A surface that mixes charged side chains, exposed backbone and nonpolar patches poses a problem of balance: a partner must cover the nonpolar groups while replacing the hydrogen bonds that the polar ones make with water. Such was the site on this target, an RNase H type-1 domain-containing protein, which presented a strand around K108, a loop from G81 to A88, and a helical face from L90 to E102. A 69-residue minibinder reached across these features.

Target sequence: MIYTNSDGGARGNPGPGAIGVIVREEGKILSKYSAHIGKLVTNNIAEYEALIKALELAAKYTKDEITCFLDSELVVNQLLGKYRVRNANLLPLFLKVQKLQENFKAIKYKHVSRWDKFQQIADELLNEEFDKG

Starting binder: QPEIVLTPARRRANLERNLRYYESGGKAPEPLPLPPPKGKKAKEAEAADADGEEADPATAVEMYRRPLQ

Co-folded model of the target and the binder:
Amino acid sequence: MIYTNSDGGARGNPGPGAIGVIVREEGKILSKYSAHIGKLVTNNIAEYEALIKALELAAKYTKDEITCFLDSELVVNQLLGKYRVRNANLLPLFLKVQKLQENFKAIKYKHVSRWDKFQQIADELLNEEFDKG
Amino acid sequence: QPEIVLTPARRRANLERNLRYYESGGKAPEPLPLPPPKGKKAKEAEAADADGEEADPATAVEMYRRPLQ
Repeated sequence: MIYTNSDGGARGNPGPGAIGVIVREEGKILSKYSAHIGKLVTNNIAEYEALIKALELAAKYTKDEITCFLDSELVVNQLLGKYRVRNANLLPLFLKVQKLQENFKAIKYKHVSRWDKFQQIADELLNEEFDKG
Repeated sequence: QPEIVLTPARRRANLERNLRYYESGGKAPEPLPLPPPKGKKAKEAEAADADGEEADPATAVEMYRRPLQ
């Protein structure tokens, strides 16, 4: 089973943004990724961008079922259909996620605590991007 | 409660439901496919992302139709 953990954040909200992503086969980390994503983004935009990258990376490992872990209740619940997507800046990102989901036979989204061991790895990758520059 | 799994059929149904919401101008929406999370009210589920401009329905319709084709 392929899993992802993704984390996105901005310093200032809005402000400079970065993402951190891992792809793992349960506990075995297969890929780590981090990047800057812009100078004036919100935390919610950064969370969506992190998930988009997670889905792009995961598609290289499987076309079957995946489970994606996020520290964003909003993004998880929008993707599950429990929250409406109404924000003009989030809608195009939500739709990009919907397109990327076509690569997989099935997908689950789960909200996890920031204290989760694997979620902390994604958070550390994100913070390292800010430390670079 | 059964674990939520987004199969291709569920994803397509959700996209089509959201498209109908915007085609109606957001005035007579179908309900969200799932109830709000425990401890959240329907108003919160409808406005959870109200931290910026609301999507214009006509613009949203165009965005939704591109992924469905």

All structures and changes in binding described here were predicted by computation, and none was measured. Each trial applied one edit to the template, the best design up to that point.

In trial 1, the binder loop edit A55->V was favored by the calculation. Alanine had made a backbone hydrogen bond with target R86 and rested against A88. Valine kept both and also packed against R86 and L91, suggesting that its branched side chain covered nonpolar surface beyond a methyl group's reach. V55 entered the template.

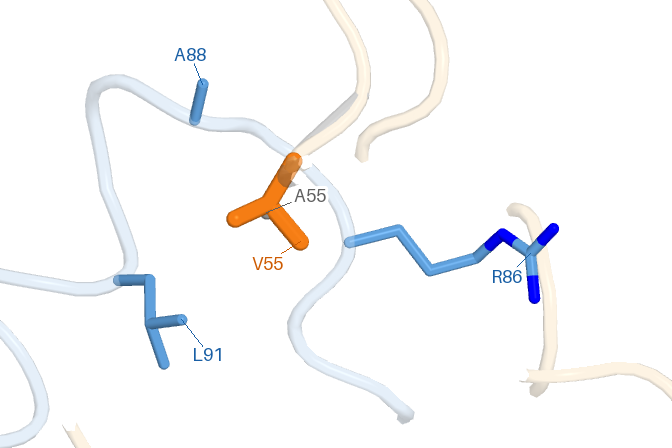
A55->V beside target R86, A88 and L91, with the old side chain gray, the new one orange and target residues blue. Dashes in these pictures mark polar contacts in a single prediction; the text goes by what most predictions agree on, which may be fewer bonds.

Trial 2, E3->S, ranked far lower. Near the binder's N-terminus, glutamate had formed salt bridges with target K108 and K110. Serine still touched K108 and hydrogen-bonded to K110, but a neutral hydroxyl was apparently a poor substitute for a negative charge beside these lysines.

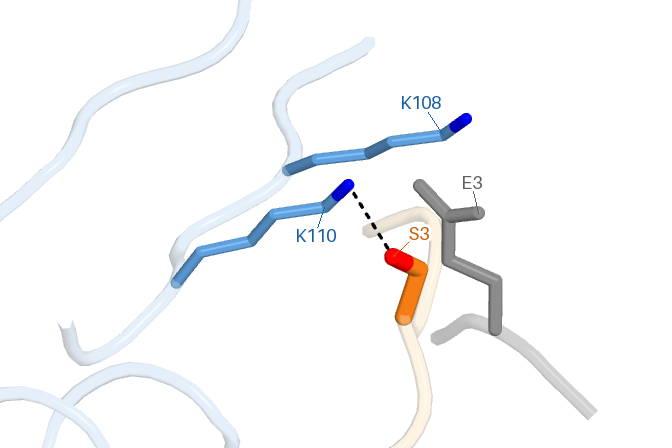
E3->S with target K108 and K110.

With A60->D in trial 3, predicted binding was much weaker. The alanine, in the binder's third helix, had only grazed target L91. Placing a carboxylate beside leucine might have carried a desolvation cost, but the variant could not be positioned reliably, so its contacts remained unknown.

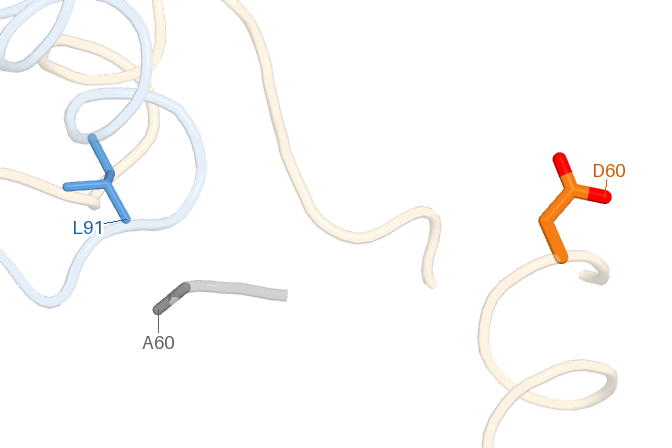
A60->D near target L91, with the variant laid onto the earlier design's pose.

Trial 4, I4->Y, was strongly disfavored by the calculation. Both side chains lay against target L80, but with tyrosine the neighboring binder E3 lost its packing and salt bridge with K108. The ring may have displaced this terminal loop without finding a new partner.

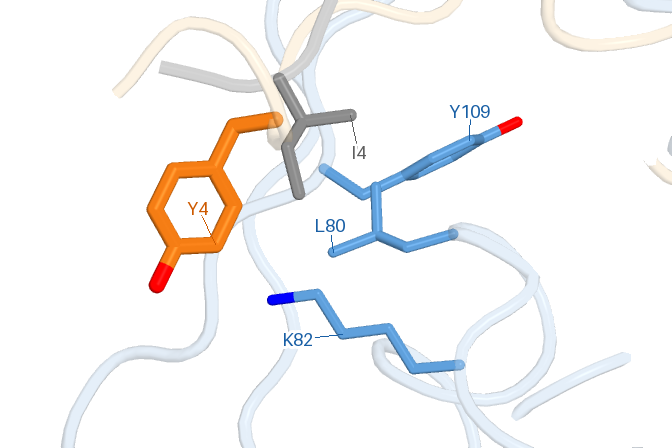
I4->Y with target L80, K82 and Y109.

The edit in trial 5, P67->F, was expected to enhance affinity. Proline, in the binder's third helix, had scarcely reached target L95 and E102. Phenylalanine packed against L95, Q98 and K99, whose side chains all offer hydrocarbon surface, and binder L15 gained contact with target F94. Removing proline may also have suited the helix. The template now carried V55 and F67.

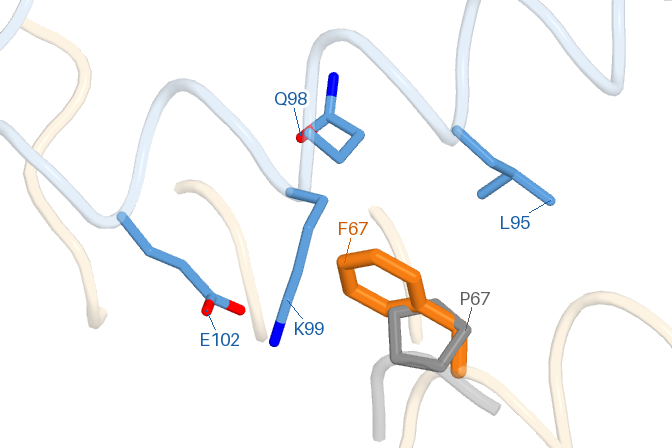
P67->F with target L95, Q98, K99 and E102.

Trial 6, F67->L, left predicted binding essentially unchanged. Leucine retained target Q98 and K99 but released L95, while binder R11 gained contacts with Q98 and E102. An aromatic ring therefore seemed dispensable, although the template kept F67.

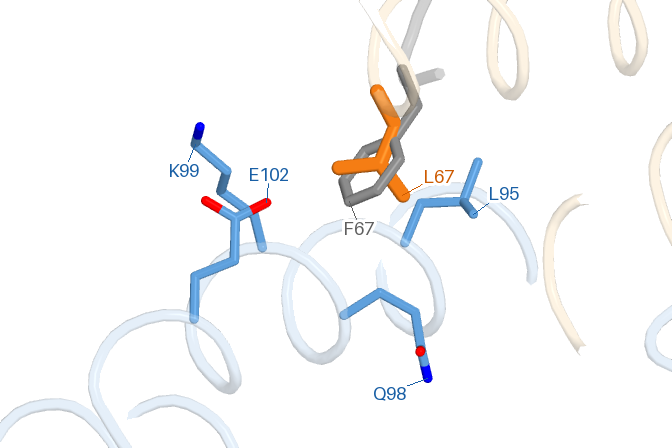
F67->L with target L95, Q98, K99 and E102.

In trial 7, A60->V ranked far below the template. Valine packed against target L91, which alanine had only brushed, yet binder L34 and A45 lost their backbone hydrogen bonds to target G81 and R84. Taken with the aspartate result, this suggested little room at position 60 for a larger side chain, whether charged or nonpolar.

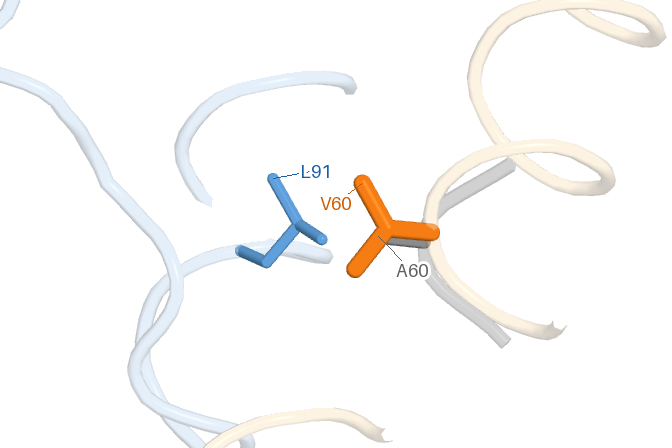
A60->V beside target L91.

Predicted binding was weaker with I4->W in trial 8. Tryptophan kept the contact with target L80 and reached K108, but binder E3 exchanged its salt bridges to K108 and K110 for one to K82. As with tyrosine, a large ring appeared to disturb the adjacent charge pairing.

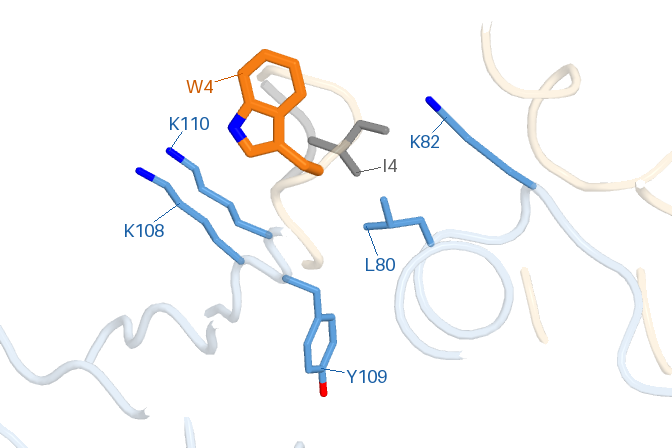
I4->W with target L80, K82, K108, Y109 and K110.

Trial 9, F67->M, ranked lower. Methionine touched target L95, Q98 and K99 just as phenylalanine had, so the local contacts did not explain the result. Its flexible chain may have cost more to immobilize, and farther away binder L34 and P37 lost contacts with target G81 and K82.

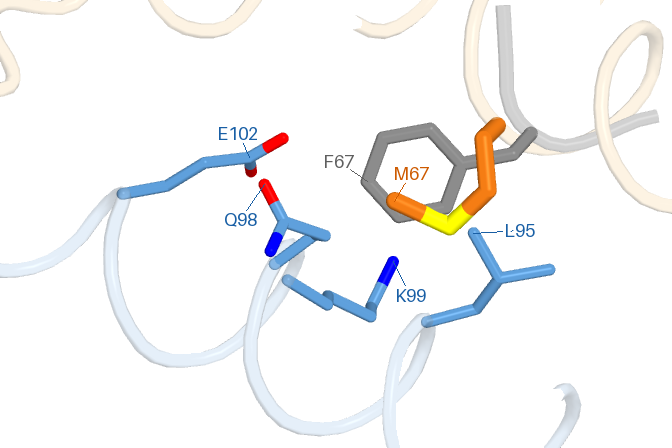
F67->M with target L95, Q98, K99 and E102.

V5->P, in trial 10, was expected to reduce affinity sharply. Proline preserved valine's packing on target K108 and added E65, but binder I4 came away from L80. Its constrained backbone may have been ill suited to this segment, where the adjacent binder L6 paired with the target strand at I107.

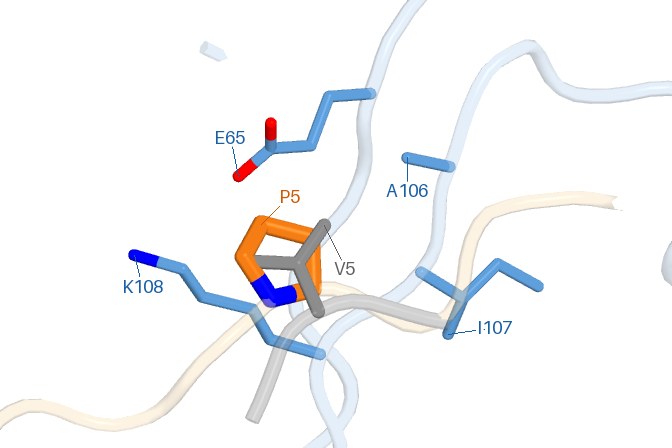
V5->P with target E65, A106, I107 and K108.

The calculation strongly disfavored L15->Y in trial 11. From the binder's first helix, leucine had packed against target F94 and Q98, whereas tyrosine found no stable contact. Binder L32 and P33 also lost their packing on the target loop. The longer, more polar side chain probably did not fit the space leucine had occupied.

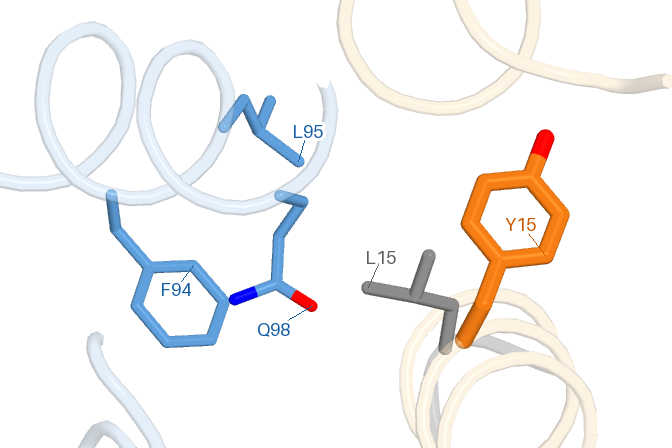
L15->Y with target F94, L95 and Q98.

In trial 12, E30->K gave weaker predicted binding. The backbone of this binder loop residue had hydrogen-bonded to target R84, but with lysine it hardly made contact, and binder P33 and L34 left G81 and K82. Repulsion between lysine and arginine was a plausible cause, even though the original bond had come from the backbone.

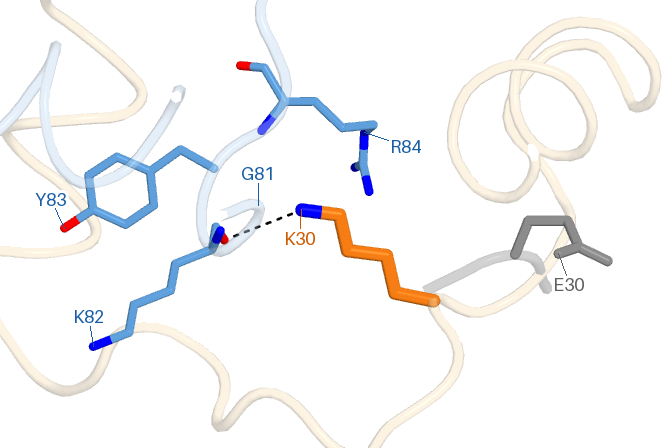
E30->K with target G81, K82, Y83 and R84, the old binder laid onto the new pose.

Trial 13, D51->A, was disfavored by the calculation. In the template this loop aspartate lay only at the margin of target N44 and N87, and alanine made no lasting contact. So small a local change explained little, but binder L34, P37 and A45 all lost contacts with the target loop, hinting that aspartate helped shape the binder.

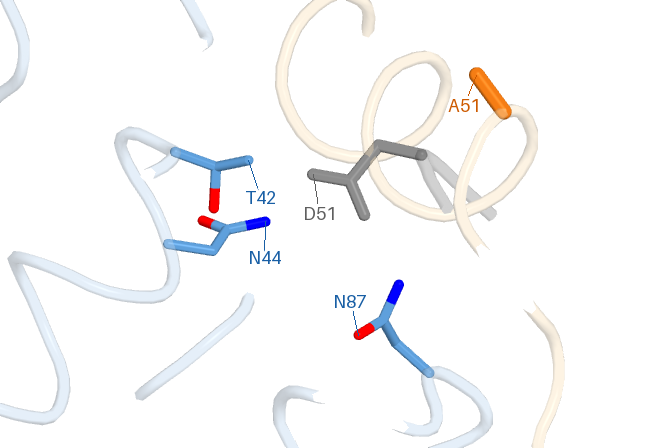
D51->A with target T42, N44 and N87.

F67->V, in trial 14, ranked about level with the template. Valine held only target L95, giving up Q98 and K99. Together with leucine, it suggested that different nonpolar shapes could serve here and that breadth of contact was not decisive. F67 was retained.

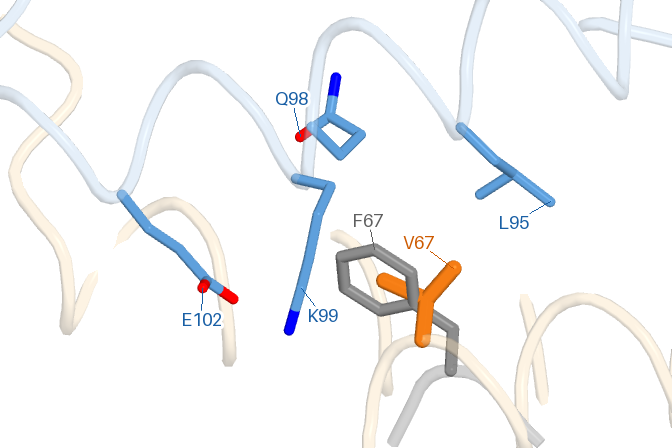
F67->V with target L95, Q98, K99 and E102.

Trial 15, F67->Y, was expected to reduce affinity. Tyrosine kept the packing on target Q98 and K99 and hydrogen-bonded to E102 and the Q98 backbone, but lost L95. Since leucine had lost L95 without penalty, the likelier cost was the hydroxyl, whose new bonds may not have repaid its removal from water.

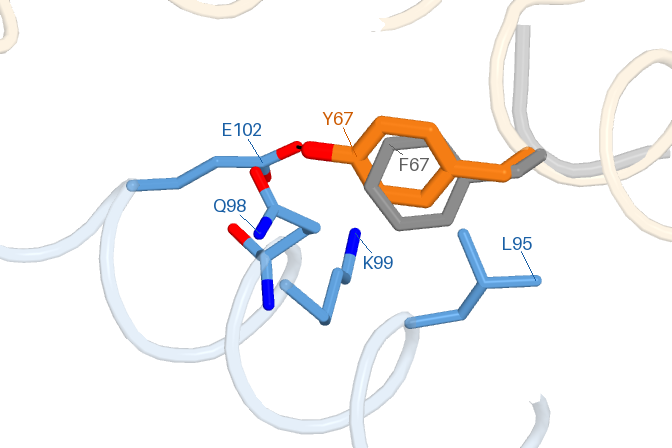
F67->Y with target L95, Q98, K99 and E102.

With D51->F in trial 16, the design ranked lower. Phenylalanine went beyond aspartate's marginal contacts to pack on target P14 and T42, and its backbone hydrogen-bonded to N87. However, binder L32 lost Y83 and R84, and P33 lost G81. Because alanine had also ranked lower, the small, charged aspartate itself seemed to matter.

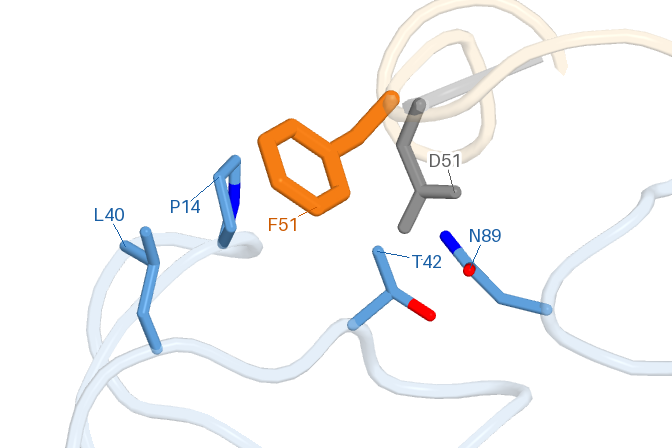
D51->F with target P14, L40, T42 and N89, the old binder laid onto the new pose.

Predicted binding was weaker for P33->L in trial 17. Proline had rested against target G81, which leucine barely reached, and binder L34 and A45 lost their backbone hydrogen bonds to G81 and R84. The proline ring may have held this binder loop in a shape that matched the target.

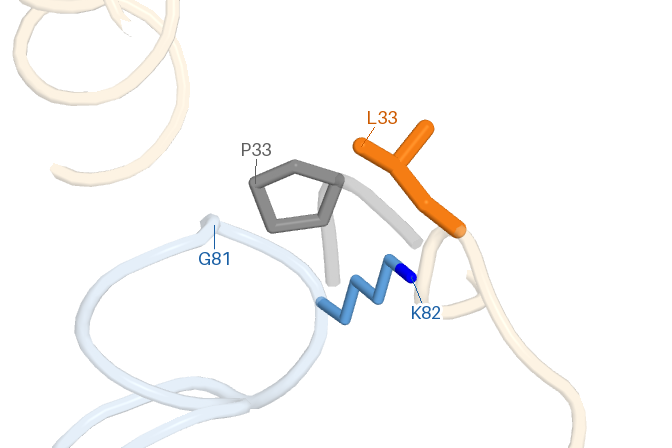
P33->L with target G81 and K82, the old binder laid onto the new pose.

The best design overall combined A55->V and P67->F. It ranked far higher than the starting binder, and its interface was predicted with confidence.

Final binder: QPEIVLTPARRRANLERNLRYYESGGKAPEPLPLPPPKGKKAKEAEAADADGEEVDPATAVEMYRRFLQ

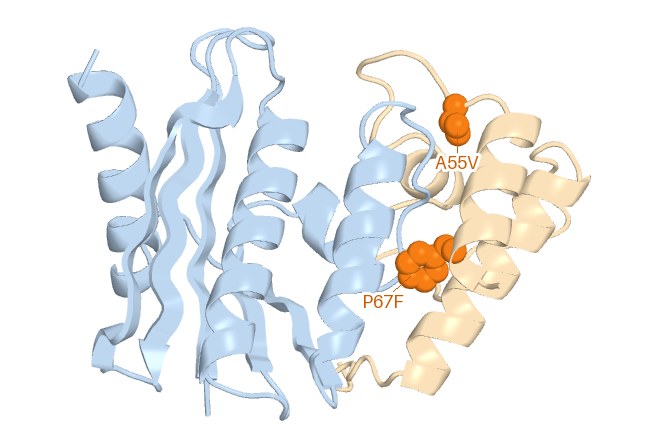
The final complex, with the target pale blue, the binder pale orange and the side chains that differ from the start as orange spheres.

Along the target strand, the predictions favored an acidic binder E3 facing K108 and K110, with aliphatic I4 and V5 leading into the backbone pairing of L6 with I107. Against the target's helical face they favored nonpolar side chains of fitting size: leucine at binder position 15, valine at 55, alanine at 60, and phenylalanine, leucine or valine at 67. Binder M63 and Y64, which were never varied, also covered target L91 and L95.

The target's G81 to A88 loop was held in the model by backbone hydrogen bonds from binder E30, L34, A45, E53 and V55, by the polar contacts of D49, and by salt bridges from E46 and E54 to target R84 and R86. Near this loop, the calculation preferred to keep binder E30, P33 and D51. It disfavored aromatic rings at 4, proline at 5, tyrosine at 15, larger residues at 60, methionine or tyrosine at 67, and loss of the acid at 3, 30 or 51. Added contacts were a poor guide on their own, and often ranked lower when they came at the expense of existing salt bridges or backbone hydrogen bonds.